# Refining a minibinder against a Eubacteriales phosphoesterase

The starting design is a 91-residue minibinder with a short strand and three helices, set against a phosphoesterase from Eubacteriales. Every structure and binding outcome here is a computed prediction, not a laboratory measurement.

Target sequence: MKIVVFSDSHGAVSNMEDVIRREHPELVLHLGDLCRDIEEIQRRFPQQTIQNVCGNCDGFTETPDQRILRVEGKRILMMHGHRYNVKLTYASAAYAAREAEADILLFGHTHIPYCEQVDGLWMLNPGSCGGRGATYGVISLENGEVMCYTVGIAPER

Starting binder sequence: RRVEVVESSEEIKERFFERFERNAEEIARAYRRDFSLERALEAARDQKAEGDPRFLEFNAEVFLAALPEAESVSEEEKRELRRYVRRLLSQ

Structure prediction before any mutation:
């Protein structure tokens, strides 16, 4: 299974559309800022499976600020990260993920792509999918194995 | 079937806050090594009043626990920041 992870799109809908058309993911995850951007993607791709959470720039919304997913036996904790102060340290978010027995922690907010496996926990920040140096994340789930990485987005034409 | 939401946001938060004091102290230790006043103020602004007040209290406790050891911040700045954080907690 291929999962594409976006965060901090801030209006960059065409970048996400281009990535989805290239990657053909079974699942798209969006980590907030802004929920309306991934809602537009859902309208453009009605059959795409999408899950999202809200960020600090999302005003009043019924979208939750975090979720735990089970995907092919793996537990994924997804959050925007602002609640856990990820701009200061990743420690709070990592602690929440370990308490939730997550295999994968997804967070955004920093606009800084990051991908490491620390003591069995995959920690992935896809970066911002908008602006200069735009990025996204990829999660590959194959035969019980997890691989996570970040990918650059080519400039718009 | 292949993708399932298994815990709500509230269930995740309840588990995290059950160990509030332990979580705050461990994180304060990590934070002390790389304290930045600019990043701390930015993070405080990200904790808007419309959020879950338990996160505001938790993050304030982590911050207040780490601040006395922050060598890069003047004592005047520490006092100002303590006042600011305490006002956020009283809202």
């Amino acid at each position: 299974m291929k999962i594409v992870v976006f965060s901090d799109s801030h209006g960059a809908v065409s970048n996400m559309e281009d990535v989805i058309r290239r990657e053909h993911p079974e699942l798209v995850l969006h980590l907030g800022d802004l929920c309306r951007d991934i809602e537009e993607i859902q309208r453009r791709f009605p059959q795409q499976t999408i899950q999202n959470v809200c960020g600090n720039c999302d005003g009043f919304t019924e979208t939750p600020d975090q979720r735990i997913l089970r995907v092919e036996g793996k537990r994924i904790l997804m959050m925007h990260g602002h609640r856990y102060n990820v701009k200061l340290t990743y420690a709070s978010a990592a602690y929440a993920a370990r308490e939730a027995e997550a295999d994968i922690l997804l967070f955004g907010h920093t606009h800084i792509p990051y991908c490491e496996q620390v003591d069995g926990l995959w920690m992935l920040n896809p970066g911002s999918c908008g602006g200069r140096g735009a990025t996204y994340g990829v999660i590959s789930l194959e035969n019980g194995e997890v691989m996570c990485y970040t990918v650059g987005i080519a400039p718009e034409r | 079937r292949r993708v399932e939401v298994v815990e709500s946001s509230e269930e995740i938060k309840e588990r995290f806050f059950e160990r509030f004091e332990r979580n705050a102290e461990e994180i304060a230790r990590a934070y002390r090594r790389d304290f930045s006043l600019e990043r701390a103020l930015e993070a405080a602004r990200d904790q808007k009043a419309e959020g879950d007040p338990r996160f505001l209290e938790f993050n304030a406790e982590v911050f207040l626990a780490a601040l006395p050891e922050a060598e890069s911040v003047s004592e005047e700045e520490k006092r100002e920041l303590r006042r600011y954080v305490r006002r956020l907690l009283s809202q």

The binder's strand pairs with the target's strand at Ile68 and Arg70. Its first helix runs from target Asp65 across Tyr95 and Glu99, while the other two meet the target's stretch from His82 to Leu88. Each trial modifies the current lead, the best design so far.

## Trial 1: Arg2 to His and Phe55 to Met

Binder Arg2, in a loop, only grazes target Arg70, Val71 and Glu72. Phe55, in the third helix, rests against target Arg83 and Tyr84. Taken together, the substitutions appear to strongly disfavor binding in the prediction, and are dropped. No reliable pose emerges. Losing the aromatic ring is a plausible cause, but the paired changes cannot be separated.

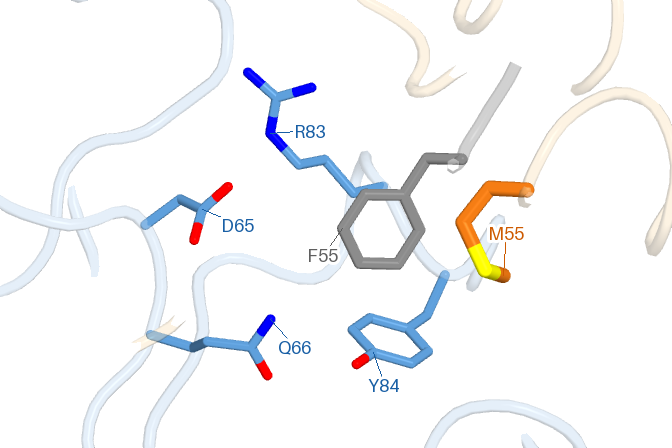
Phe55 to Met beside target Arg83 and Tyr84, with the old side chain gray, the new one orange and target residues blue. Here and below, any dashes link polar atoms that lie close in one sampled model; a bond that most other predictions lack is treated as absent in the text.

## Trial 2: Ile12 to Pro

Binder Ile12, in the first helix, nestles against target Gln66, Arg67, Ile68 and Leu77. The substitution greatly reduces predicted affinity and is discarded. The binder's placement becomes uncertain, probably because proline both disrupts the helix and removes hydrophobic packing.

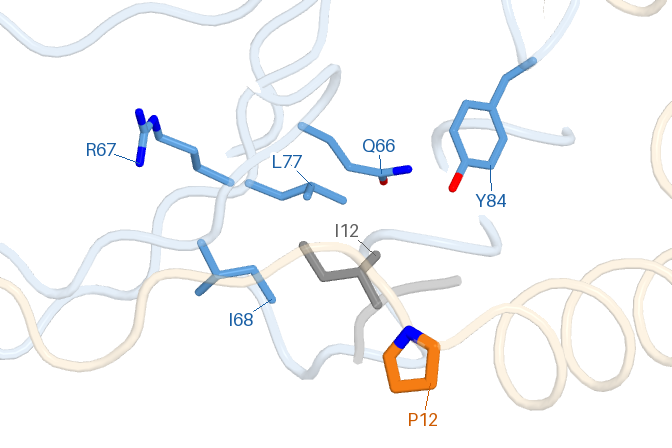
Ile12 to Pro, overlaid on the earlier pose, near target Gln66, Arg67, Ile68 and Leu77.

## Trial 3: Phe58 to His

Binder Phe58, in the third helix, brushes target Ser92. There is reason to expect that histidine makes binding neither stronger nor weaker, so the current lead stands. His58 hydrogen-bonds to that serine, but the bond may only repay the cost of displacing water.

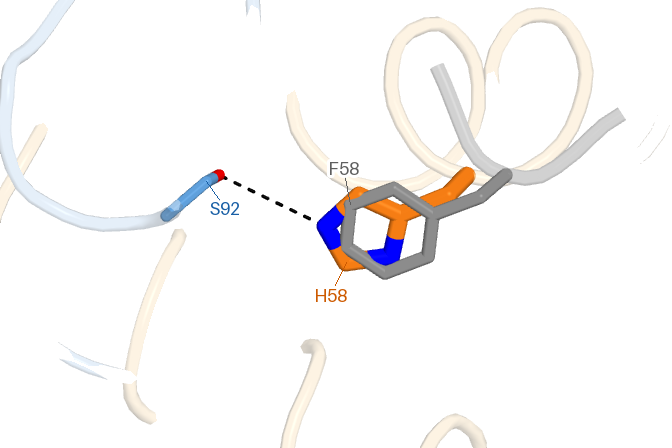
Phe58 to His beside target Ser92.

## Trial 4: Ser8 to Thr

Binder Ser8, in the loop before the first helix, has no lasting contact with the target. Taken on its own, threonine appears to favor binding in the model, and this variant becomes the current lead. Thr8 also stays clear of the target, while binder Ala43 shifts from target Leu88 to Asn85. The contacts do not explain the gain.

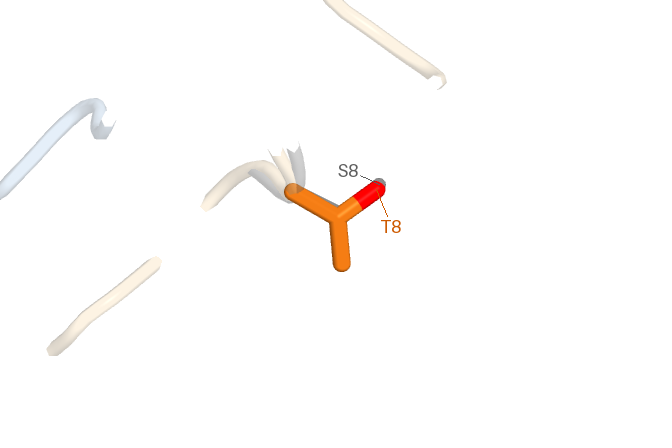
Ser8 to Thr, with no target residue close enough to draw.

## Trial 5: Asp46 to Glu

Binder Asp46, in the second helix, forms a salt bridge with target Lys87 and both packs against and hydrogen-bonds to His109. The substitution enhances predicted affinity and is carried forward.

Glu46 keeps the same partners. Binder Arg39 and Gln47 gain hydrogen bonds to target Lys87 and Arg83, respectively, and Ala43 returns to target Leu88, although binder Glu42 loses its salt bridge. The longer side chain may let the helix settle more comfortably.

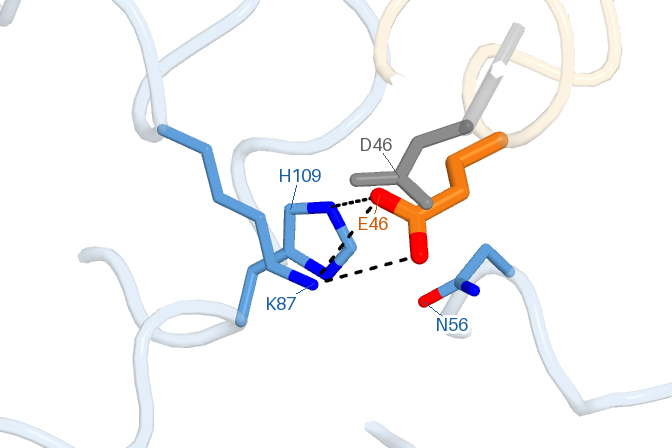
Asp46 to Glu near target Lys87 and His109.

## Trial 6: Phe55 to Ile and Asn59 to Leu

In the third helix, binder Phe55 leans on target Arg83 and Asn59 hydrogen-bonds to target Asn85. There is reason to expect that this pair makes binding much weaker, and it is set aside. The model finds no dependable pose. Phe55 has now been replaced in two such variants, suggesting that its ring matters, though leucine's inability to form a side-chain hydrogen bond could also contribute.

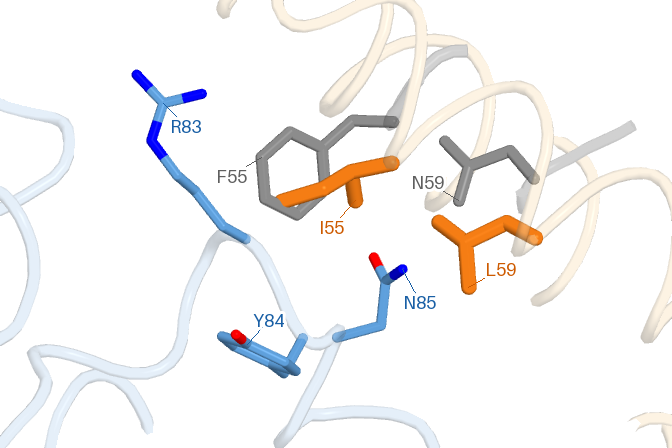
Phe55 to Ile and Asn59 to Leu near target Arg83, Tyr84 and Asn85.

## Trial 7: Phe63 to His

Binder Phe63, also in the third helix, lies against target Leu88. Taken on its own, histidine appears to disfavor binding in the prediction, so phenylalanine stays. His63 only skims target Asn85 and Leu88, and binder Tyr31 loses its hydrogen bonds to target Asn85 and Ser92. A smaller, polar ring is probably a poorer cover for leucine.

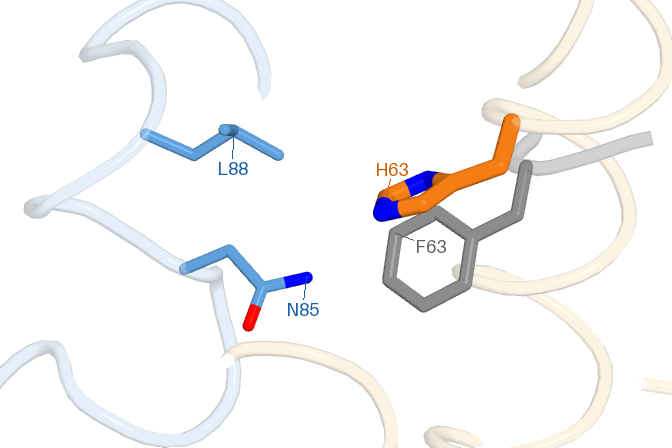
Phe63 to His near target Asn85 and Leu88.

## Trial 8: Ala49 to Ile

Binder Ala49, in the second helix, lightly touches target Arg83. The substitution reduces predicted affinity and is not kept. Ile49 finds no steady partner, and binder Arg19, Ile27 and Tyr31 each lose some packing against the target. The branched side chain may unsettle the helix, though the contacts offer no direct explanation.

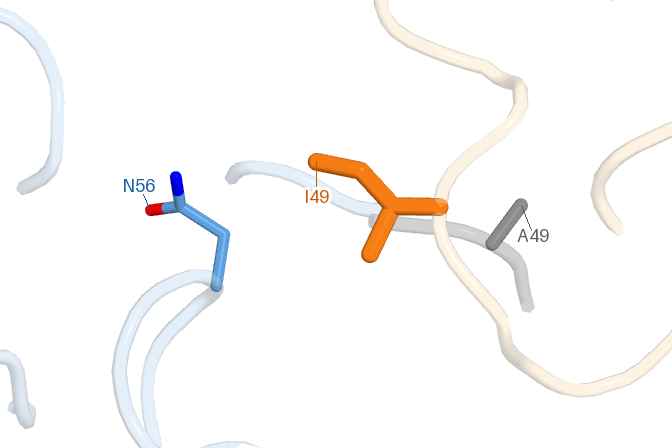
Ala49 to Ile near target Asn56, with the old binder overlaid on the new pose.

## Trial 9: Glu4 to Ile and Asn59 to Gln

Binder Glu4, in the strand, holds target Arg70 through backbone hydrogen bonding and a salt bridge. Asn59 hydrogen-bonds to target Asn85. There is reason to expect that these substitutions make binding weaker, leaving the current lead unchanged.

Ile4 preserves the backbone pairing and Gln59 still reaches target Asn85, but the salt bridge disappears, as does one between binder Arg2 and target Glu26. Lost charge pairing is a reasonable suspect, although neither substitution is tested alone.

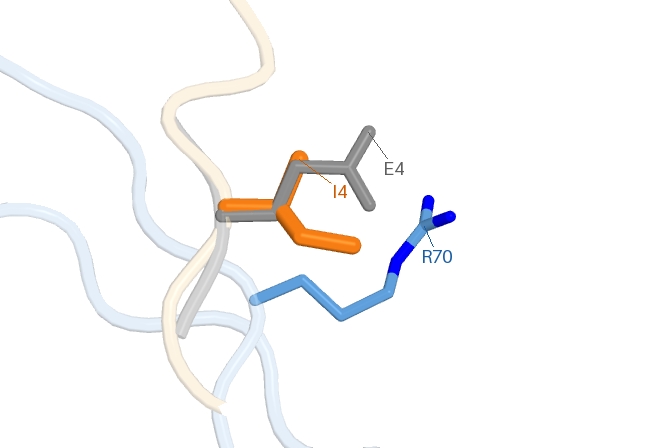
Glu4 to Ile beside target Arg70.

## Trial 10: Ala30 to Gly and Arg39 to Glu

Binder Ala30, ending the first helix, touches target Thr89. Arg39, in the second helix, hydrogen-bonds to the backbone of target Lys87 and lies against Leu88. Taken together, the substitutions appear to favor binding in the model, and both enter the current lead.

The Gly30 backbone hydrogen-bonds to target Thr89, while Glu39 has no steady contact. Binder Arg32 takes over the bond to target Lys87's backbone and Ile27 gains packing on target Ala91 and Ser92, though binder Glu46 loses its salt bridge. Glycine may allow a closer approach, but the credit belongs to the pair.

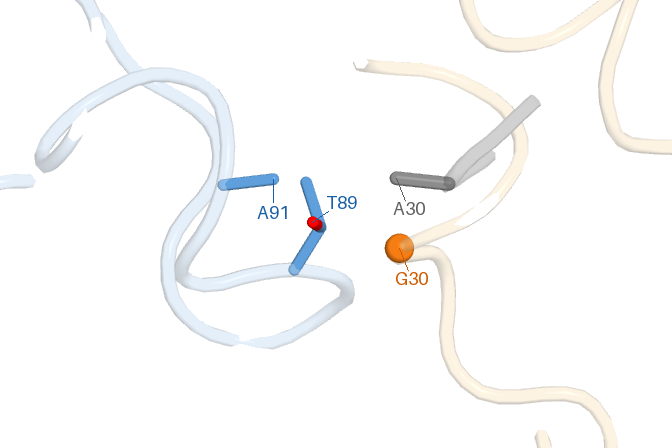
Ala30 to Gly near target Thr89 and Ala91.

## Trial 11: Tyr31 to Ile

Binder Tyr31, in the loop after the first helix, hydrogen-bonds to target Asn85 and covers Leu88 and Thr89. The substitution sharply reduces predicted affinity and is rejected. Ile31 reaches only target Thr89, and the return of binder Glu46's salt bridge does not compensate. Tyrosine likely suits this mixed surface by combining a broad ring with a polar tip.

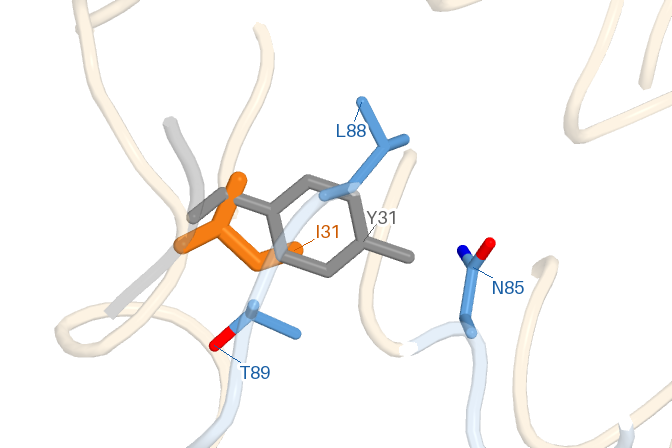
Tyr31 to Ile near target Asn85, Leu88 and Thr89.

## Trial 12: Glu50 to Asp and Glu61 to Arg

Binder Glu50, in the second helix, packs against and hydrogen-bonds to target His82 and forms a salt bridge with Arg83. Glu61, in the third helix, has no persistent target contact. There is reason to expect that this pair makes binding stronger, and it joins the current lead.

Asp50 leaves target His82 and rests against Arg83, keeping the salt bridge, while binder Glu46 regains target Lys87. The shorter acid may fit better, but an indirect effect of Arg61, which also lacks a steady target partner, remains possible.

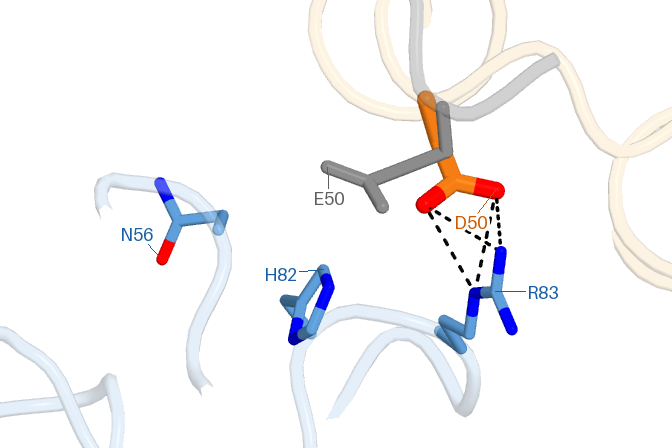
Glu50 to Asp near target His82 and Arg83.

## Trial 13: Glu46 to Leu

Binder Glu46 has a salt bridge with target Lys87 and a hydrogen bond to His109. Taken on its own, leucine appears to be binding-neutral in the prediction, and glutamate is retained. Leu46 gives up those interactions and packs against target Asn56. Charge therefore seems dispensable here, perhaps because new packing offsets its loss.

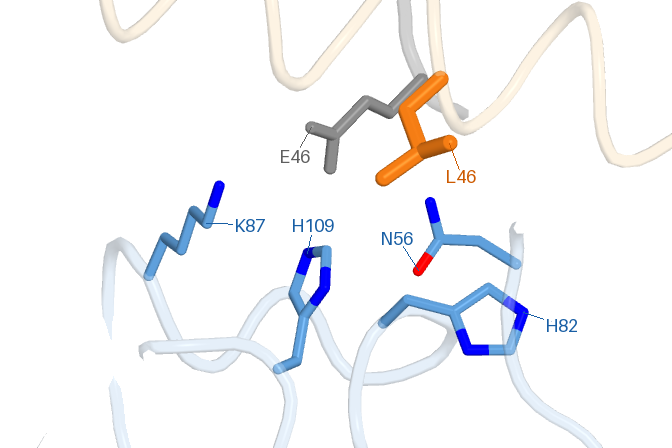
Glu46 to Leu near target Asn56, Lys87 and His109.

## Trial 14: Ile27 to Ser

Binder Ile27, in the first helix, sits against target Ala91, Ser92 and Tyr95. The substitution is neutral with respect to predicted affinity and is not adopted. Ser27 hydrogen-bonds to target Ser92 and, through its backbone, to Thr89, while binder Glu26 replaces Asn23 as a partner of target Tyr95. Polar contacts apparently balance the lost hydrophobic ones.

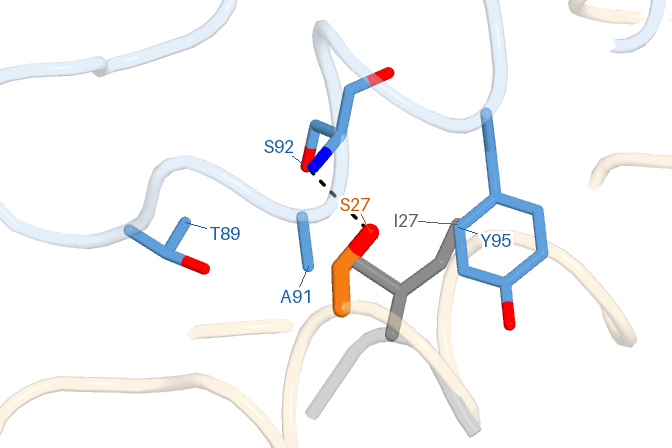
Ile27 to Ser near target Thr89, Ala91, Ser92 and Tyr95.

## Trial 15: Glu46 to Asp and Asp50 to Glu

Binder Glu46 engages target Lys87 and His109, and Asp50 pairs with target Arg83. There is reason to expect that restoring the original acids makes binding weaker, so the current lead stands. These partners persist and Glu50 again reaches target His82, but binder Arg15 loses its hydrogen bond to the backbone of target Glu99. With the charges unchanged, side-chain length probably matters at one or both positions.

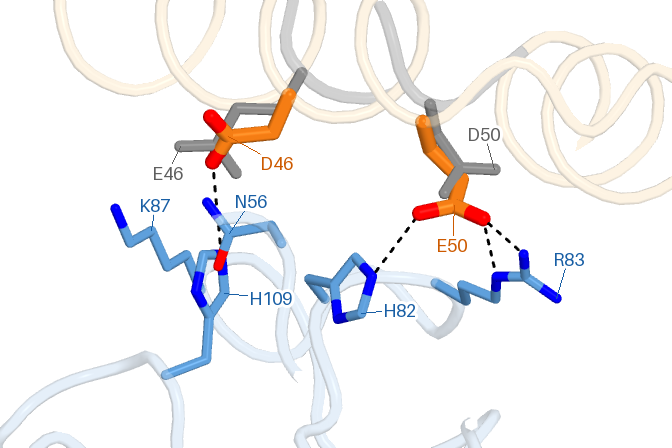
Glu46 to Asp and Asp50 to Glu near target His82, Arg83, Lys87 and His109.

## What this target wants from a binder

The best design comes from trial 12 and is predicted to bind far better than the starting design, with a confidently modelled interface. It carries Ser8 to Thr, Ala30 to Gly, Arg39 to Glu, Asp46 to Glu, Glu50 to Asp and Glu61 to Arg.

Final binder sequence: RRVEVVETSEEIKERFFERFERNAEEIARGYRRDFSLEEALEAAREQKADGDPRFLEFNARVFLAALPEAESVSEEEKRELRRYVRRLLSQ

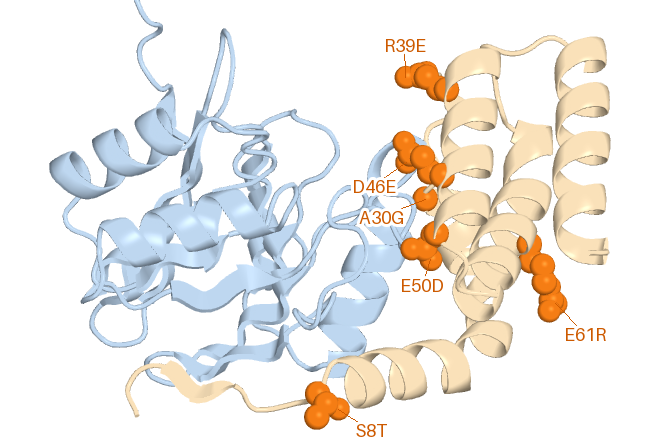
The final complex, with the target pale blue, the binder pale orange and side chains that differ from the start as orange spheres.

The predictions favor a binder that pairs with the target's strand and covers its nonpolar patches. Binder Ile12 packs against target Ile68 and Leu77, Tyr31 spans target Asn85, Leu88 and Thr89, and Phe63 adds further cover for target Leu88. Paired substitutions also suggest keeping binder Phe55 against target Arg83 and Tyr84, with an amide at binder position 59.

Around these, the predictions favor acids facing the target's basic residues: binder Glu4 at Arg70 and Asp50 at Arg83, though neither is tested alone. Binder position 46 prefers glutamate to aspartate but accepts leucine. Small residues suit positions 30 and 49, while 27 tolerates serine and 58 histidine.

The changes to avoid, by these predictions, are proline in the first helix, a bulky branched residue at 49, and smaller or more polar replacements for the aromatics at 31, 63 and probably 55.